# Shaping a minibinder against an SsgA family regulator

How can a small helical protein grip a surface that mixes oily side chains, acidic groups and exposed backbone? That is the problem posed by this site on an SsgA family sporulation and cell division regulator from Streptomycetaceae. All the structures and outcomes below come from computer prediction, and none has been confirmed by experiment.

Target sequence: MNDNTAAVRTTMPVELVCTGLGERITFDATWWYDVGDPYAVHVDFLLPLGLTERWSFGRDLLAEGLEVPTGRGDVLIEPEADHLHVLLQLRGLHGSALLRTEEAGLNEFLGRSYAQVPAGTEQYEADLDRWLADLPEEG

Starting binder: MKKEEFVEKMEEFFEEYLEEHPDATPKELLRAALKNGKMKEYIKSYLEYALRTSNFRFSDFQDLMLEIAKKMARKQRAR

This is the structural model for those sequences.
């Protein structure tokens, strides 16, 4: 990764919402954006016992989800009523998790990503062309 | 479109291309697909849907297309 094209990155606390147990589990999540994958944001959840879980999904999905309930599949995002926190419902192979984190931090992260690659200017064709050019001739 | 439909459309395209270019490599298959107007429409349709419905990585999409191209090229050479 080149220093002159540094990826947008932030680490923020996230809370696992534990239904029925009253327990609060808090851990860190690192969000990052790569201009080479301009439609997506990535998040690494730094789970207990040194485990890491990575998710990737639409940048615009996250941005919209900070304003209104959004999503229709494995990633559902909605603001809490006070617009201080956002809820992420992530449906994985082994079940689903409801996560809560600060909206302001994600807004700042997205703002930096959109400064790097403005909305509507993402060019997946150029990224595919670069990827194709770098493939070995045998495939 | 859903992943399964996208895979079918890409396989159909590669199969037709290989009838006219039986020695095409996976890279040549992908180059042809990325220049083809209909395939561009299918790619856009899949990406738009996937980005809003699933845990989606652009690299997984790239790998999917490459694996399809490798599969079709191997199938052609095996007759």
């Amino acid at each position: 990764m080149n220093d002159n094209t540094a990826a947008v990155r932030t680490t923020m606390p996230v809370e696992l919402v534990c239904t029925g147990l009253g327990e609060r589990i808090t851990f860190d999540a690192t969000w990052w954006y790569d201009v080479g994958d301009p439609y997506a944001v990535h998040v690494d959840f730094l789970l207990p016992l040194g485990l890491t879980e990575r998710w990737s999904f639409g940048r615009d999905l996250l941005a919209e989800g900070l304003e209104v309930p959004t999503g229709r599949g494995d990633v559902l995002i909605e603001p809490e009523a006070d617009h201080l926190h956002v809820l992420l419902q992530l449906r994985g192979l082994h079940g689903s998790a409801l996560l809560r984190t600060e909206e302001a931090g994600l807004n700042e992260f997205l703002g930096r990503s959109y400064a790097q690659v403005p909305a509507g200017t993402e060019q997946y064709e150029a990224d595919l062309d670069r990827w194709l050019a770098d493939l070995p001739e045998e495939g | 479109m859903k992943k399964e439909e996208f895979v079918e459309k890409m396989e159909e395209f590669f199969e037709e291309y290989l009838e006219e270019h039986p020695d095409a490599t996976p890279k040549e298959l992908l180059r042809a697909a990325l220049k083809n107007g209909k395939m561009k429409e299918y790619i856009k349709s899949y990406l738009e849907y996937a980005l809003r419905t699933s845990n989606f990585r652009f690299s997984d999409f790239q790998d999917l297309m490459l694996e399809i191209a490798k599969k079709m090229a191997r199938k052609q050479r095996a007759r």

The 79-residue binder lays helices 2 and 4 against the target's helical L128, W131 and L132. Its helix 3 and the following loop run past target Y39 and the strand around S56. Each round swaps binder residues in the baseline, the best design so far.

Round 1. L29A and Q62M change a helix 2 leucine with no steady target contact and a helix 4 glutamine resting on target W131. The target is predicted to find this a far looser partner. No reliable pose emerges. Trimming L29 may weaken the binder's own core, but the swaps cannot be separated.

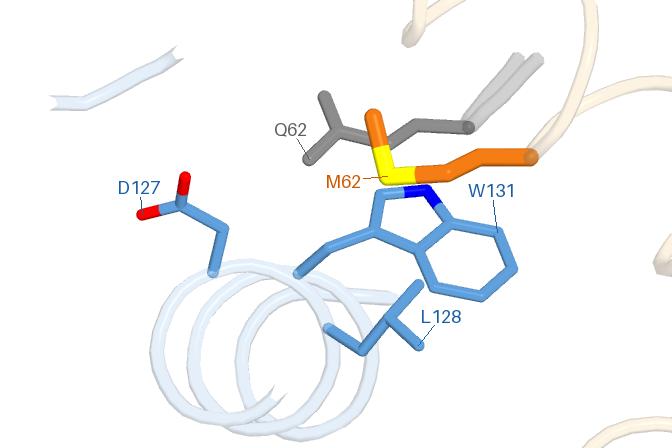
Q62M near target D127, L128 and W131, with the old side chain gray, the new one orange and target residues blue. Dashes in these pictures mark polar contacts in a single prediction; a bond that most other predictions lack is treated as absent in the text.

Round 2. P26T, L30M and L34M alter helix 2 residues touching target G139, W131 and L128/L132 respectively, while F56H alters a loop residue backbone-bonded to target S56. The change hurts predicted binding. The methionines and histidine keep those contacts, but T26 only grazes target E138 and binder M65 leaves W131. Small packing shifts may add up.

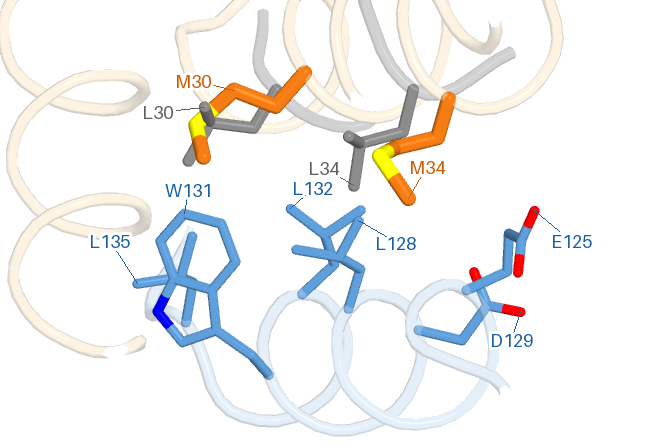
L34M and L30M near target L128, W131 and L132.

Round 3. F58L replaces a helix 4 ring that touches target D37, Y124, D127 and L128. The modelled interface binds better, and F58L enters the baseline. Leucine keeps only D37 and D127, while binder K40 gains a hydrogen bond from its backbone to target Y124. A smaller side chain may let the helices settle more comfortably.

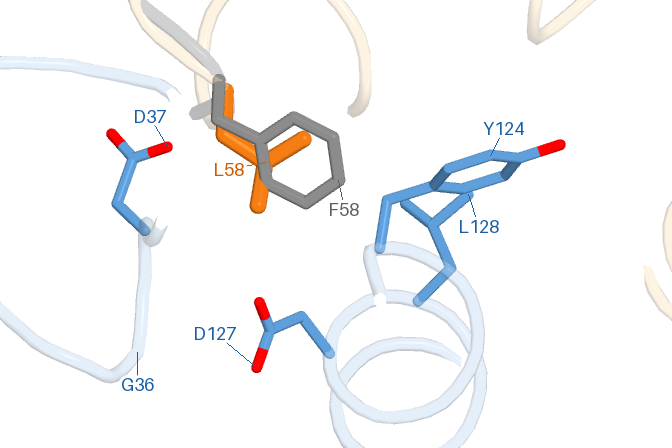
F58L near target D37, Y124, D127 and L128.

Round 4. L34R puts a charge where helix 2 meets target L128 and L132. It should come out behind the baseline. Arginine reaches target E125 and forms a salt bridge with D129, but leaves both leucines, and the K40 bond disappears. In this setting, the charge pair apparently cannot repay the lost packing.

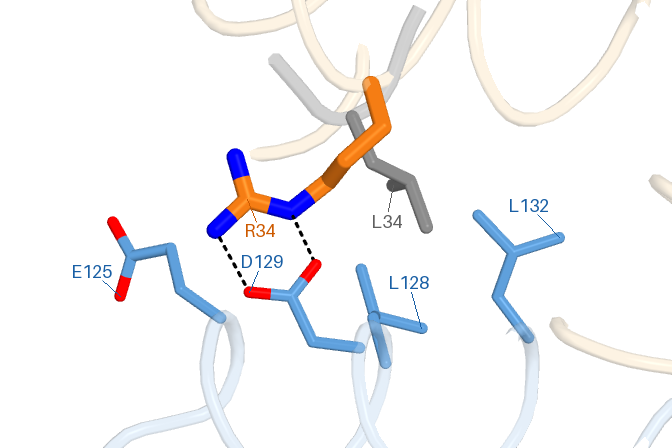
L34R near target E125, L128, D129 and L132.

Round 5. S54E changes a loop serine that skims target S56, F57, D74 and V75, and F61L shrinks a helix 4 ring lying on target L128. The prediction is a tighter partner, so both swaps carry forward. Neither new side chain makes much contact, but binder L58 and Q62 now reach L128, and L58's backbone bonds to target D37. Helix 4 may be better seated, though neither swap can claim that alone.

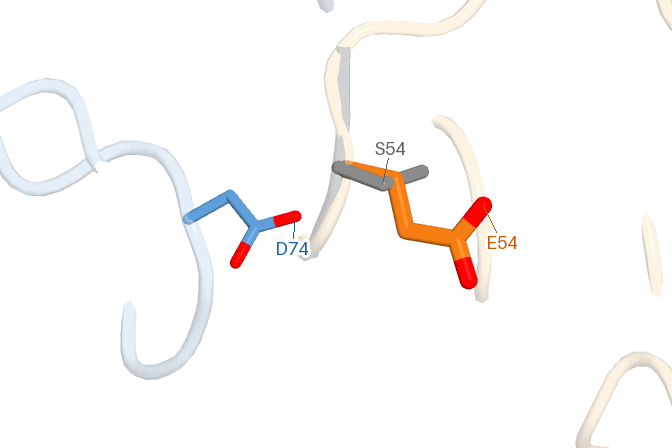
S54E beside target D74.

Round 6. K27H and K70A remove two lysines. K27, on helix 2, pairs with target E137 and bonds to the backbone of A133 and L135, whereas K70, on helix 4, has no lasting contact. The change badly hurts predicted binding, leaving no trustworthy pose. K27H is the likelier cause, since histidine lacks lysine's reach and dependable charge.

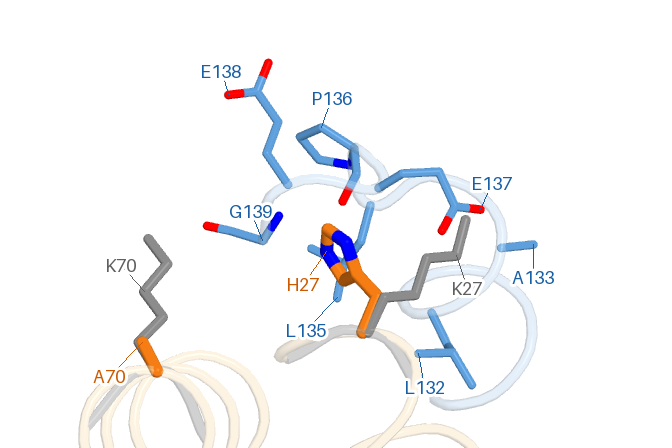
K27H and K70A, laid onto the earlier design's pose, near target A133, L135, E137 and G139.

Round 7. R31V, L51M, L58A and K70R come together. R31 lies on target L132, helix 3's L51 on Y39, A40 and G58, and L58 on D37 and L128, while K70 is free. The interface is expected to bind far worse. The model cannot place this binder confidently, perhaps because several packing sites change at once.

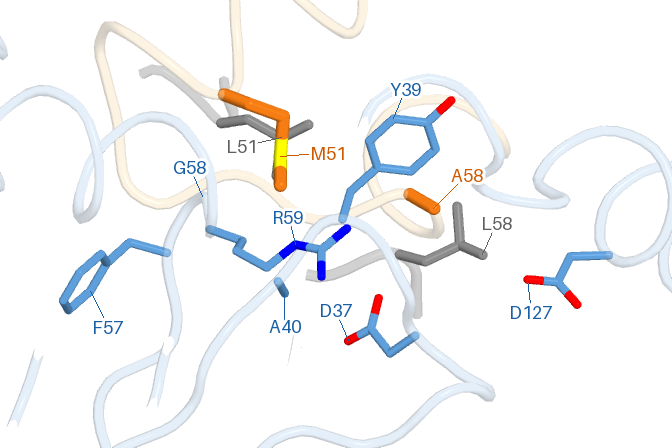
L51M and L58A near target D37, Y39, G58 and D127.

Round 8. R31M and L51T revisit the residues touching target L132 and the Y39 patch. The pair should finish behind the baseline. M31 keeps L132, but T51 retains only the backbone bond to target G58. Threonine is probably too short and polar to cover the patch.

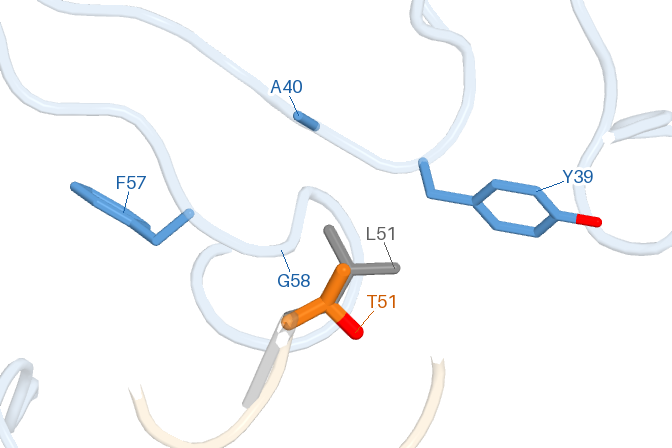
L51T near target Y39, A40 and G58.

Round 9. L51I moves the branch point of the side chain covering target Y39, A40 and G58. The target is predicted to find this a much looser partner. Isoleucine keeps Y39 and the backbone bond but stops packing against A40 and G58. With these neighbors, shape seems to matter even when size stays constant.

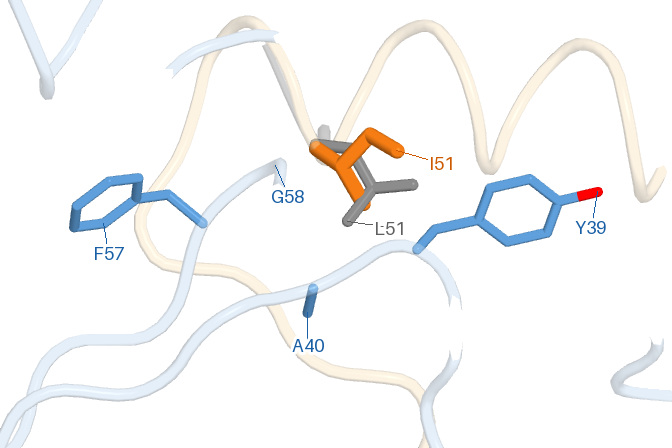
L51I near target Y39, A40 and G58.

Round 10. T53Y enlarges the end of helix 3, where threonine's backbone bonds to target D74. The swap sharply hurts computed binding. Tyrosine keeps that bond and adds packing on target R72, so the contacts do not explain the loss.

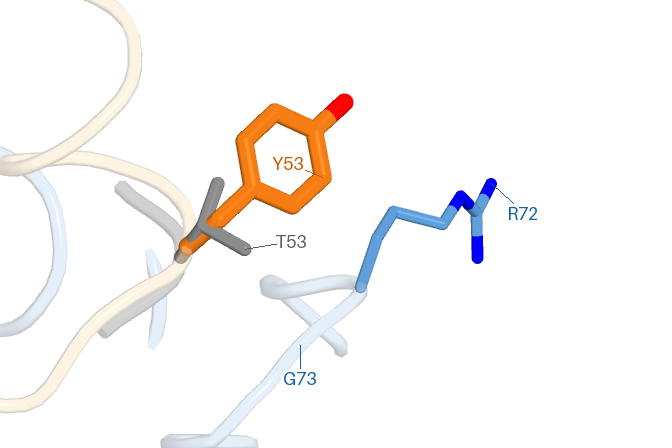
T53Y near target R72 and G73.

Round 11. L30Q and Q62R change two residues resting on target W131, with Q62 also touching L128. The modelled interface binds worse. Q30 hydrogen-bonds to W131 and both new residues reach target L135, but binder K27 loses its bonds to the target backbone. Polar groups may be a poor exchange for leucine's cover of the tryptophan.

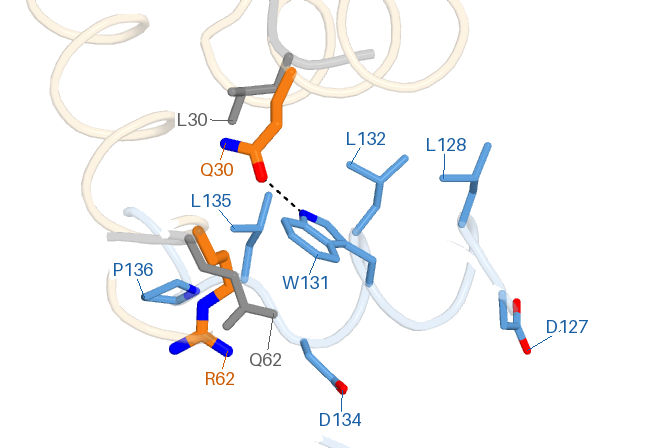
Q62R and L30Q near target L128, W131 and L135.

Round 12. K27R changes the lysine gripping target L132, A133, L135 and E137, and F56H changes the loop residue bonded to target S56. This variant should trail the baseline. H56 keeps its bond. R27 keeps the salt bridge and the L135 bond but loses the packing and the A133 bond, suggesting that charge alone does not replace lysine's fit.

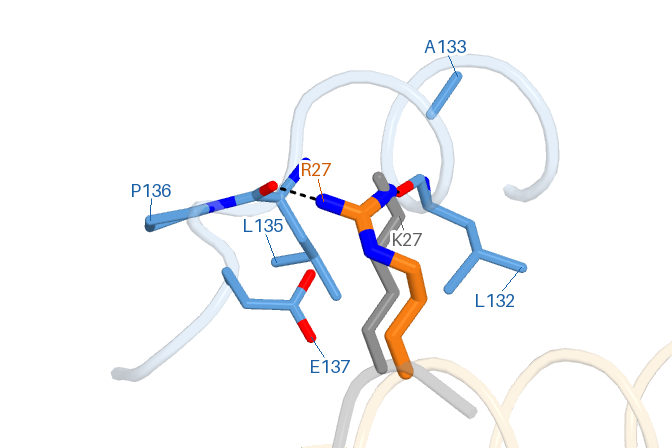
K27R near target L132, A133, L135 and E137.

Round 13. P26Y replaces the proline against target G139, and N55Y replaces a loop asparagine that touches target W55 and bonds to the S56 backbone. The forecast is a far looser partner. Y26 makes only glancing contact, while Y55 spreads over target W55, F57 and V75. Binder T53 and F56 lose their backbone bonds, so the ring may be prying the loop away.

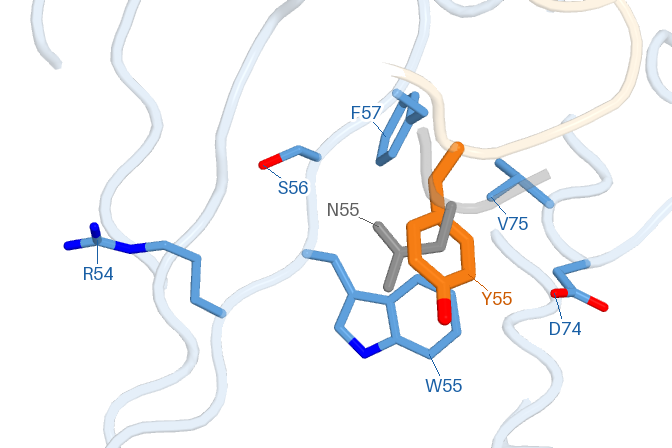
N55Y near target W55, S56, F57 and V75.

Round 14. F56L and K70W alter the loop residue paired with target S56 and the free lysine on helix 4. The change greatly hurts predicted binding. W70 only brushes target E138, and both L56 and L51 lose their backbone bonds to the target. The ring at 56 may help shape the loop, though K70W could contribute.

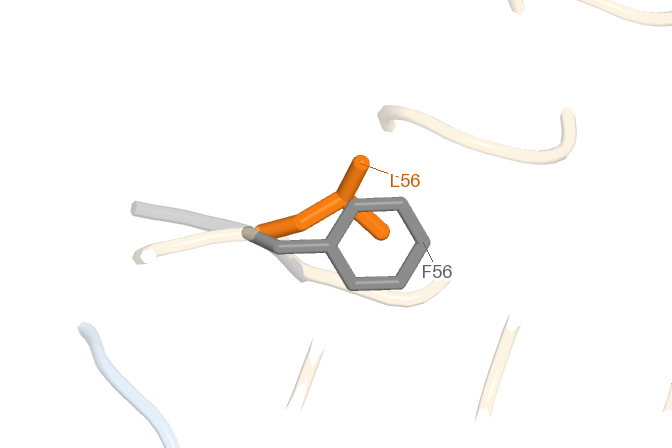
F56L, with the old binder laid onto the new pose and no target residue close enough to draw.

Round 15. L34R, E48L, L51I and Q62M arrive together. L34 touches target L128 and L132, L51 the Y39 patch, and Q62 both L128 and W131, while E48 on helix 3 has no regular partner. The computed interface binds better, and all four join the baseline. R34 now keeps both leucines while pairing with target E125 and D129. L48 joins I51 on Y39, I51 packs on G58, and M62 keeps glutamine's partners. L34R and L51I each lost alone, so context evidently matters. L48 may complete the Y39 patch, but no variant isolates it.

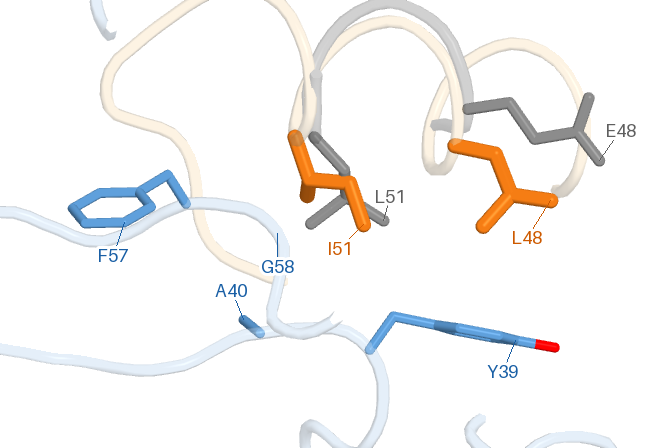
L51I and E48L near target Y39, A40 and G58.

Round 16. K27I and R52V remove charges paired with target E137 and E64 respectively. The variant should land far behind the baseline. I27 still packs on the target's tail but makes no polar bonds, and V52 scarcely reaches target L61 and R72. Losing the salt bridges and K27's hydrogen bonds is the likely cost.

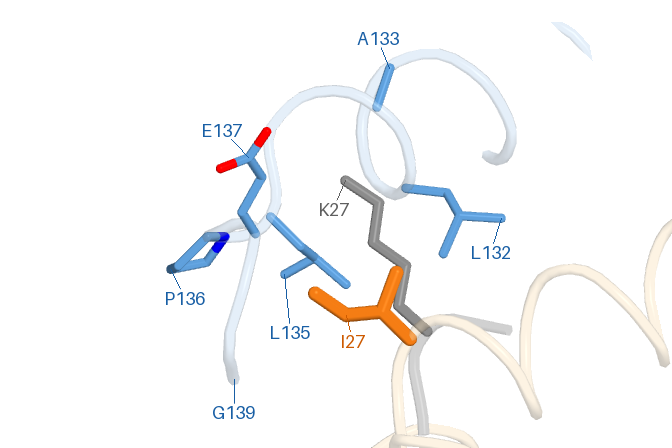
K27I near target A133, L135, P136 and E137.

Round 17. Y49V shrinks a helix 3 tyrosine that just grazes target R72. The target is predicted to find this an essentially unchanged partner, and the baseline stays. Valine makes no steady contact, so the ring probably contributes little.

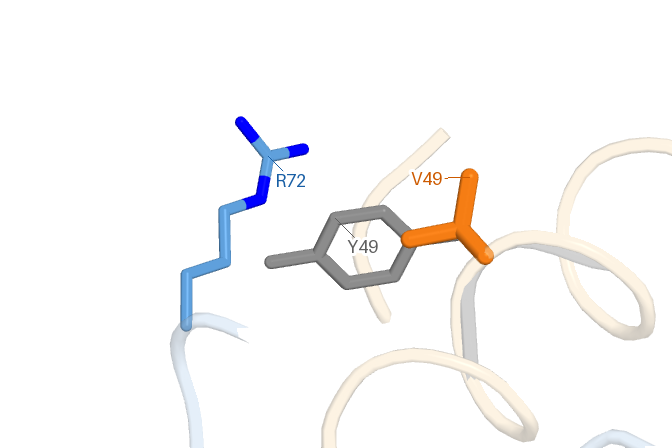
Y49V beside target R72.

The best design overall comes from round 15 and carries L34R, E48L, L51I, S54E, F58L, F61L and Q62M. Its interface is confidently modelled, and it is predicted to bind far better than the start.

Final binder: MKKEEFVEKMEEFFEEYLEEHPDATPKELLRAARKNGKMKEYIKSYLLYAIRTENFRLSDLMDLMLEIAKKMARKQRAR

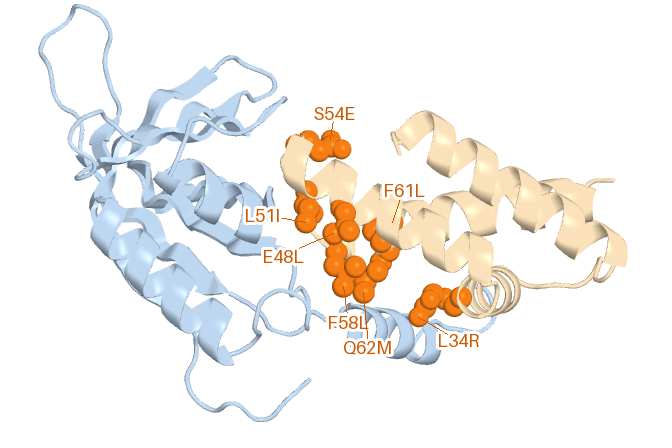
The final complex, with the target pale blue, the binder pale orange and side chains that differ from the start as orange spheres.

## What this target wants

The predictions favor nonpolar cover for the target's helix, with binder L30, M62 and L66 around W131 and a leucine in place of phenylalanine at 58. They also favor positive charges facing its acids: binder K27 at E137, R52 at E64, and R34 at E125 and D129, provided that arginine also covers L128 and L132.

At target Y39, the favored arrangement is binder L48 with I51. Next to it, binder residues 51, 53, 55 and 56 bond to the target's backbone, and the best design keeps small polar side chains at 53 and 55 and phenylalanine at 56.

The models argue against tyrosine at 53 and, less directly because other swaps came along, against replacing K27, adding bulk at 55 or making 30 or 51 polar. Extra contacts do not guarantee better predicted binding, and a swap that loses alone can still belong in a favored combination.